Target, a transferase from Pseudomonadota: MHLGGVVIGEHVEIGAFNAIVRGTLSDTTIGNHVKTDNLVHIAHNCEIREGALIIACAEISGGVTVGKNAWVGPNASIIQKVQIGEGALVGIGAVVTKDVDAGSVYAGNPARLLRKI

Starting minibinder: SLLLQAFRTGDNSLAFAFDPETGRLYLFAKNPDPEMVKKGKRFVREVLKYAKENGIELSPEALAAMDEFLKTGKVSSDYYSAKSFKEFQEFLNQ

Co-folded model of the target and the binder:
Amino acid sequence: MHLGGVVIGEHVEIGAFNAIVRGTLSDTTIGNHVKTDNLVHIAHNCEIREGALIIACAEISGGVTVGKNAWVGPNASIIQKVQIGEGALVGIGAVVTKDVDAGSVYAGNPARLLRKI
Amino acid sequence: SLLLQAFRTGDNSLAFAFDPETGRLYLFAKNPDPEMVKKGKRFVREVLKYAKENGIELSPEALAAMDEFLKTGKVSSDYYSAKSFKEFQEFLNQ
């Protein structure tokens, strides 16, 4: 049994030079069917849920949850402990400073709700 | 922080994790196709470049595994290669 590792599900693709940080007391987790692009940073204790897509150069701070089938756009930055809801879309270059509701589109710096899907 | 690339986990898998703090490379391969192997060789070369540029001393086991993979496309090291993806994760989390 390990504490504070990285746990990766099945059918996962991780792009080149992704930096994935081990969790501290709990794991950093990447669910089944997750796909990341190149140069993604996933900080400690993140939970990347099944089917999420994380596009190139996204930076995901510690303790973030990326919901099932959510889409995190290229070069997006998400502050610590934010929850990205199921099926949500974080737009290109967004700076996310608060939780993103399921099925919503957020964009901009700071990111704001653009619409519901 | 682990530098990771996984072309697919599960069947027909090729995955690598490099730990710059220890200089260790962890490898897993299960029936990778030639395109995965080609991309994997590119990753290994980039890890070598990264280590040299940042003054990271690679472990003898990592160097041997990298050399074998670059020459043959095969993962054969007993120390950092895994027979299953579960075993690969156990190596990562030691």

All structures and binding effects described here are inferred by computation, not observed in experiments.

## Trial 1: binder positions 2 and 4

With L to T at position 2 and L to M at position 4, the binder is predicted to bind more weakly than the starting design. Both leucines sit in its first strand: L2 makes backbone hydrogen bonds with target I20 and rests against target R22, while L4 pairs with target N18 and touches target I20. The variant has no reliable pose, so the loss cannot be traced to either mutation.

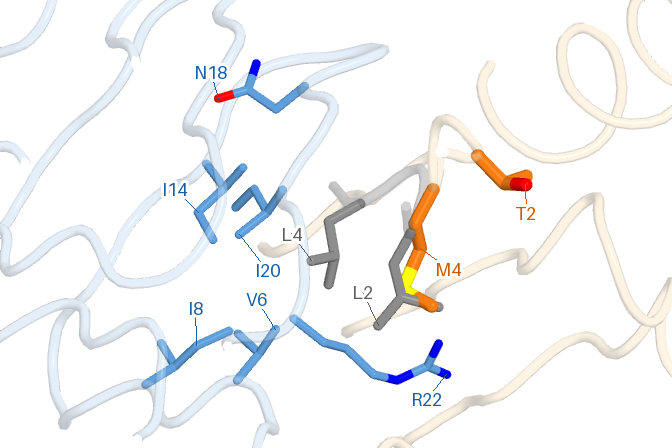
L to T at position 2 and L to M at position 4, overlaid on the earlier pose, with old side chains gray, new ones orange and target residues including I20 and R22 blue. Here and below, any dashes link polar atoms that lie close in one sampled model; a bond that most other predictions lack is treated as absent in the text.

## Trial 2: binder positions 85 and 89

Changing F to L at position 85 and Q to K at position 89 gives a variant that underperforms the starting design in silico. In the original third helix, F85 lies against target I8 and Q89 hydrogen-bonds to that residue's backbone. Lysine cannot accept a hydrogen bond as glutamine can, which may matter, but the new placement is too uncertain to tell.

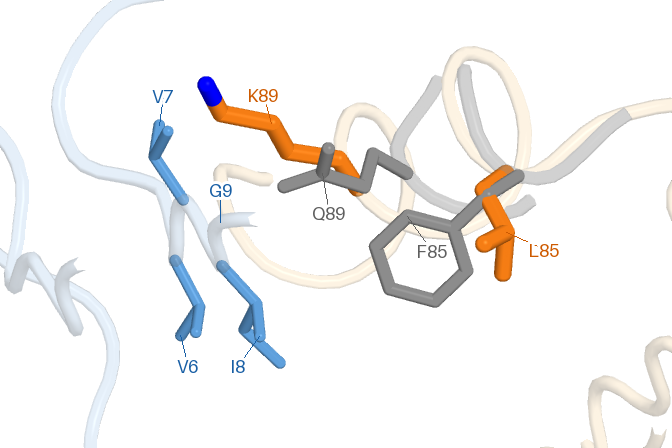
F to L at position 85 and Q to K at position 89, overlaid on the earlier pose near target V7 and I8.

## Trial 3: binder positions 2 and 3

L to F at position 2 and L to A at position 3 leave the prediction about level, so the starting design stays. F2 only grazes the target, losing the pairing with target I20, and position 3 shifts from target A19 to F17. Further along the strand, binder F7 gains contact with target E13 and binder R8 pairs with target H11, possibly offsetting the loss.

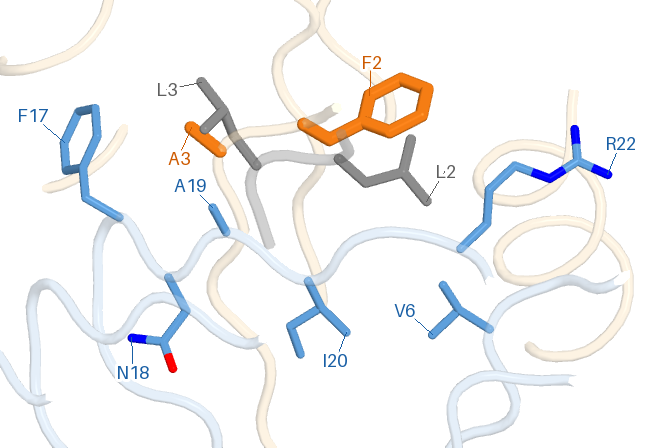
L to F at position 2 and L to A at position 3, near target F17, A19 and I20.

## Trial 4: binder positions 4 and 7

The variant with L to M at position 4 and F to Y at position 7 comes out ahead in the prediction and becomes the best design so far. M4 keeps leucine's contacts, reaches target I8 and extends backbone pairing to target F17. Y7 settles against target E13, which F7 only brushed. Flexible methionine may fit better among the target's isoleucines, though either mutation could account for the gain.

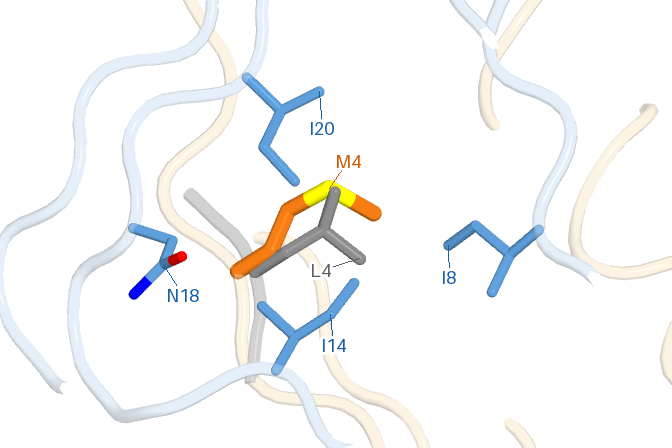
L to M at position 4, with target I8, I14, N18 and I20.

## Trial 5: binder positions 22 and 47

T to R at position 22 and V to T at position 47 make the design more likely to bind, by the model, and both are carried forward. Loop residue T22 had no stable target contact, whereas the binder's new R22 sits near the target's own R22, a like charge. In the first helix, T47 loses most of valine's contact with target F17. These contacts do not explain the improvement.

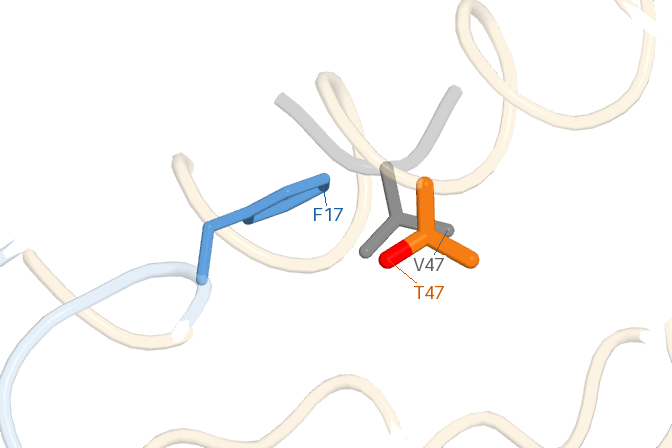
V to T at position 47, beside target F17.

## Trial 6: binder positions 1 and 6

After S to D at position 1 and A to S at position 6, the variant falls far behind the best design so far in the prediction. Binder S1 hardly meets the target, but A6 pairs with the backbone of target I14 and nestles against it. No dependable pose remains. A polar hydroxyl may be unwelcome beside isoleucine, although the added charge could also contribute.

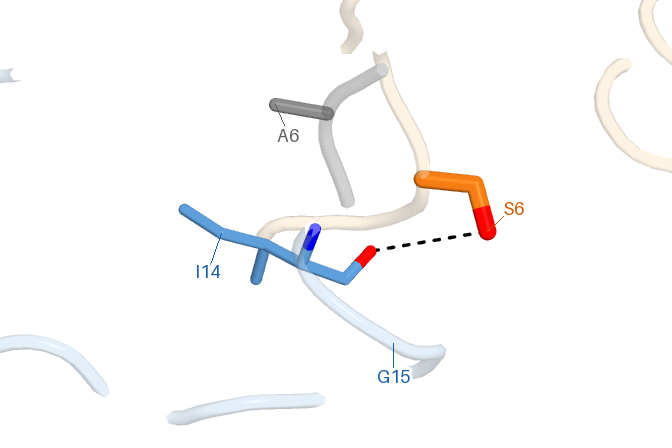
A to S at position 6, with target I14 and G15.

## Trial 7: binder positions 8 and 43

A binder carrying R to K at position 8 and F to L at position 43 is predicted to bind much more weakly. Binder R8 pairs with target H11 and V12 and also hydrogen-bonds to the backbone of target I8 and G9. F43, in the first helix, leans on target F17. The variant cannot be placed reliably; losing phenylalanine's fit against that ring is one possible cause.

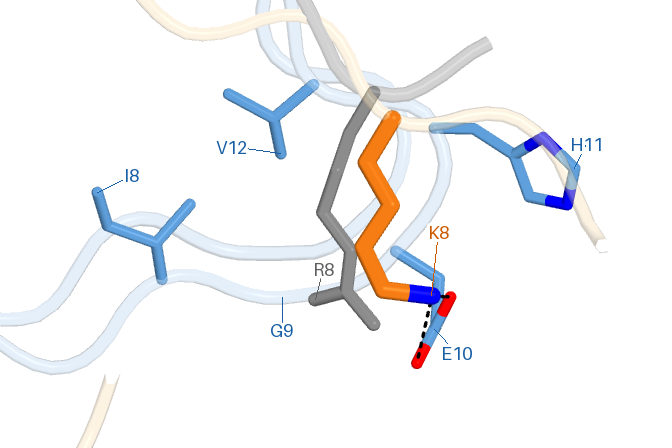
R to K at position 8, along target I8 through V12.

## Trial 8: binder positions 4 and 46

M to R at position 4 with E to D at position 46 underperforms by a wide margin in silico. Binder M4 lies among target I8, I14 and I20, while E46 touches target F17. The model finds no convincing arrangement for the variant, plausibly because burying arginine's charge among hydrophobic side chains is costly.

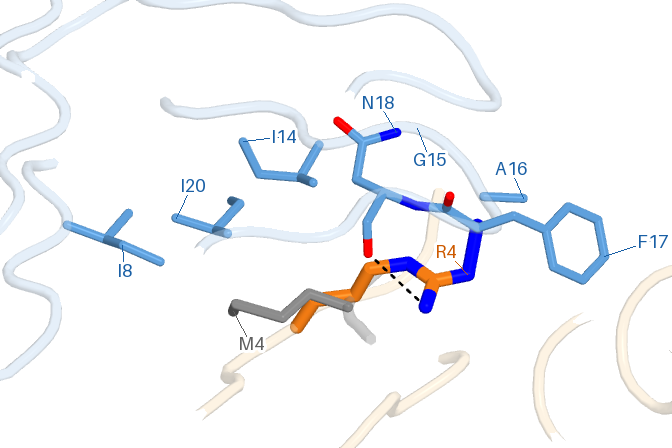
M to R at position 4, near target I8, I14 and I20.

## Trial 9: binder positions 5 and 8

By the model, Q to D at position 5 and R to H at position 8 make the design less likely to bind. D5 retains glutamine's contact with target A16 but loses target G15. H8 preserves the strand pairing and trades hydrogen bonding to the backbone of target I8 and G9 for bonding to target E10. The shorter, charged aspartate may cover its site less well, but its effect is not isolated.

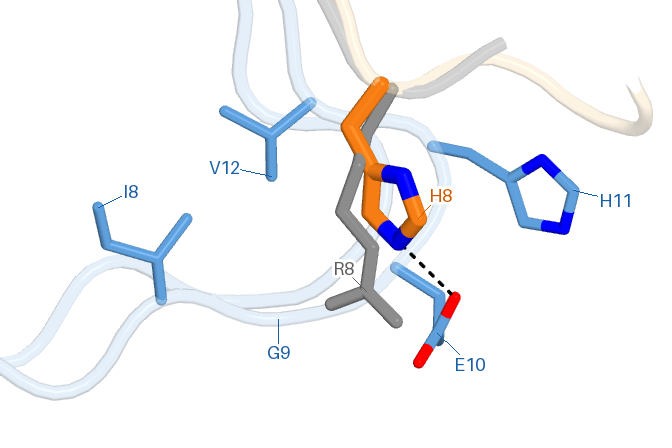
R to H at position 8, with target E10, H11 and V12.

## Trial 10: binder positions 2 and 91

The pair L to V at position 2 and F to V at position 91 comes out far behind in the prediction. Binder L2 lies against target R22, which F91 in the third helix only skims. Valine may be too small a replacement at position 2, or losing F91 may disturb the binder's fold. Without a trustworthy pose, both remain possible.

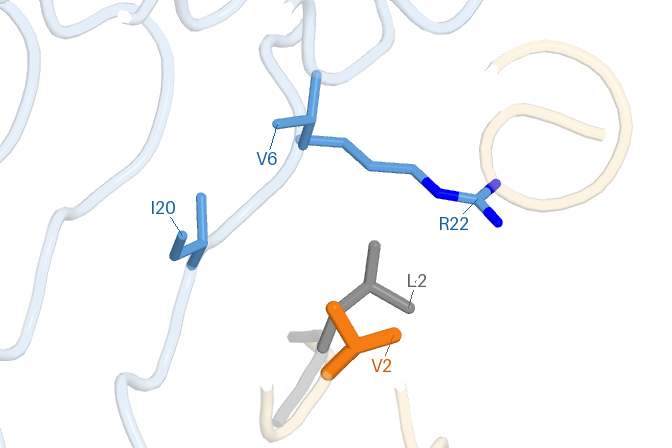
L to V at position 2, with target V6, I20 and R22.

## Trial 11: binder positions 2, 6 and 46

Combining L to V at position 2, A to P at position 6 and E to Y at position 46 greatly weakens predicted binding. Previously, L2 and A6 paired with target I20 and I14, and E46 met target F17; now no placement is credible. Proline lacks the backbone NH used in strand pairing, making it a suspect, though V2 also featured in the previous loss.

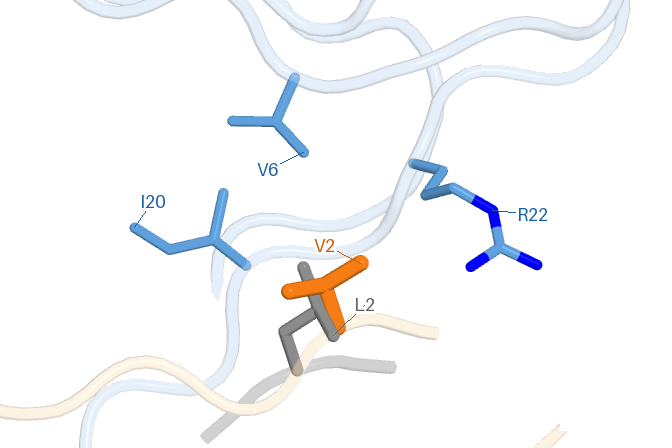
L to V at position 2, shown near target V6, I20 and R22.

## Trial 12: binder positions 46 and 92

With E to D at position 46 and L to M at position 92, the variant outperforms the best design so far in silico and replaces it. D46 still touches target F17. In the third helix, M92 keeps leucine's contacts with target V6 and R22 and also reaches target I8, which may explain the gain. D46 is tolerated here, pointing to arginine at position 4 as the problem in trial 8.

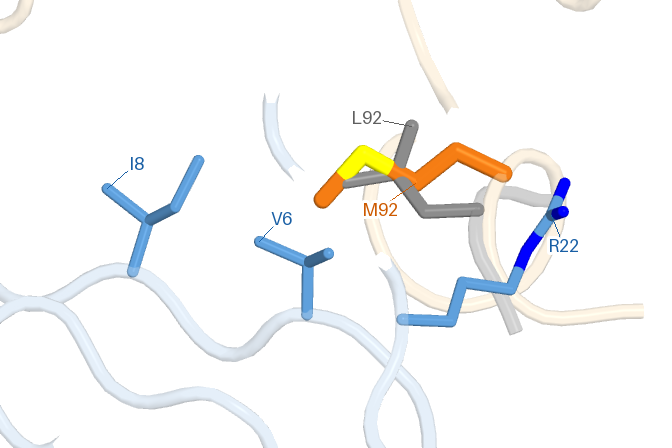
L to M at position 92, with target V6, I8 and R22.

## Trial 13: binder positions 1 and 2

S to V at position 1 and L to P at position 2 leave the design much less likely to bind, by the model. Binder S1 is peripheral, whereas L2 pairs with target I20. The variant has no well-defined pose, consistent with proline disrupting the start of the binding strand.

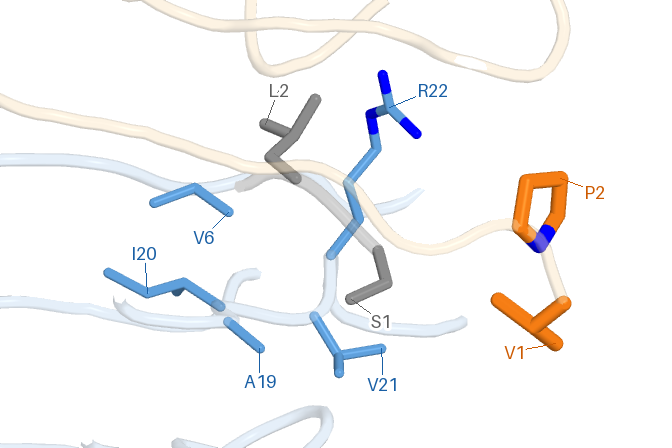
S to V at position 1 and L to P at position 2, overlaid on the earlier pose near target I20 and R22.

## Trial 14: binder positions 8, 39 and 43

Together, R to I at position 8, K to R at position 39 and F to Y at position 43 come out behind in the prediction. Binder I8 keeps the backbone pairing but loses arginine's other contacts, including a salt bridge to target E10. Position 39 has no lasting target contact either way. Y43 still meets target F17, now joined by binder Y50. The contacts do not single out a cause.

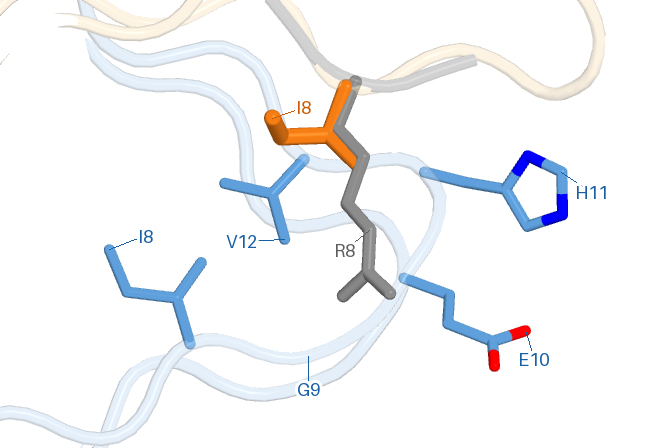
R to I at position 8, with target E10, H11 and V12.

## Trial 15: binder positions 3 and 4

Mutating L to H at position 3 and M to Y at position 4 yields a design predicted to bind far more weakly. Binder L3 covers target F17 and A19, and M4 fits among the target's isoleucines. Histidine may be too polar for the former site, or tyrosine too bulky for the latter, but there is no reliable pose to check.

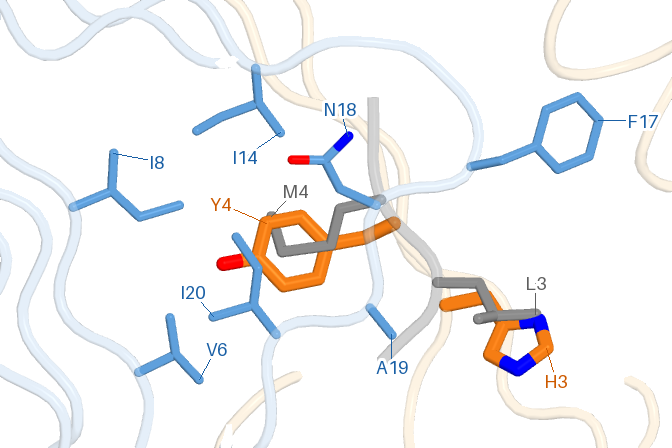
L to H at position 3 and M to Y at position 4, near target I8, I14, F17, A19 and I20.

## Trial 16: binder positions 7, 8 and 85

With Y to K at position 7, R to I at position 8 and F to L at position 85, the design is predicted to bind more tightly, and all three are kept. K7 and L85 largely give up contact with target E13 and I8, respectively. Binder I8 retains only the pairing with target H11 and V12. Elsewhere, binder Y50 gains target F17 and binder M92 loses target V6.

These mostly reduced contacts do not explain the gain, though isoleucine's preference for strands or lysine's charge near target E13 might help. The result suggests that the companions of L85 in trial 2, and of binder I8 in trial 14, contributed to those losses.

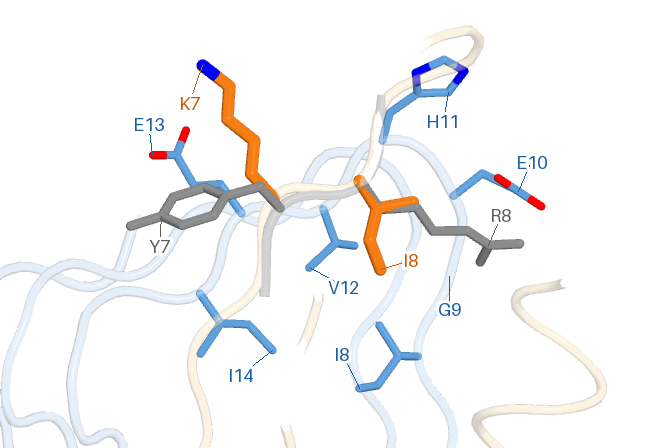
Y to K at position 7 and R to I at position 8, along target I8 through I14.

## Trial 17: binder positions 6 and 10

A to V at position 6 with G to Y at position 10 underperforms heavily in silico. Binder A6 sits against target I14, while loop residue G10 just brushes target H11. The model cannot settle on a pose. Valine may crowd the strand contact, or the loop may need glycine's flexibility.

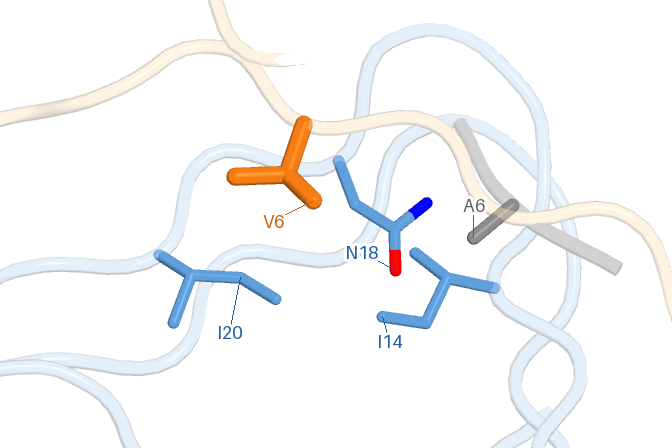
A to V at position 6, overlaid on the earlier pose with target I14, N18 and I20.

## The final design and what the predictions favor

The best design overall comes from trial 16. It has a confidently modelled interface and is predicted to bind far more tightly than the start.

Final sequence: SLLMQAKITGDNSLAFAFDPERGRLYLFAKNPDPEMVKKGKRFVRDTLKYAKENGIELSPEALAAMDEFLKTGKVSSDYYSAKSLKEFQEFMNQ

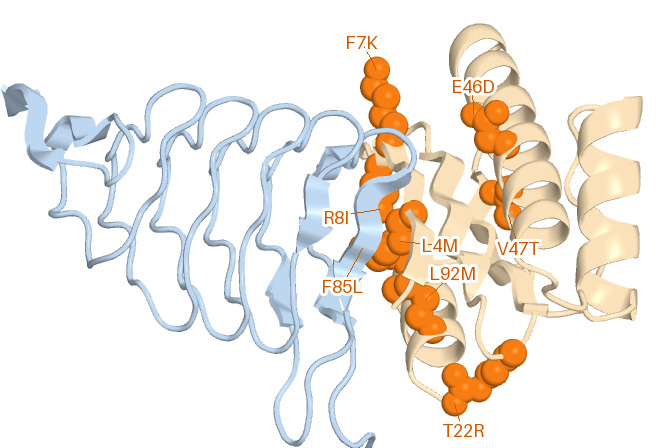
The final complex, with the target pale blue, the binder pale orange and side chains changed from the start as orange spheres.

The predictions favor a binder strand that pairs with the target's backbone through binder positions 2, 4, 6 and 8. They favor a sizeable hydrophobic residue such as leucine at position 2, methionine at position 4 among target I8, I14 and I20, and small alanine at position 6. Position 8 needs no salt bridge, as isoleucine preserves the pairing.

Around that strand, the favored design covers target F17 with binder L3, F43, D46 and Y50, and target G15 and A16 with binder Q5. Acidic binder D19 forms a salt bridge with target R22. In the third helix, hydrophobic M92 reaches target I8, while the amides Q89 and N93 hydrogen-bond to the target's backbone.

The predictions disfavor proline in the pairing strand, valine or threonine at position 2, arginine or tyrosine at position 4, and serine or valine at position 6. Each was tried alongside other mutations, so these preferences remain inferences.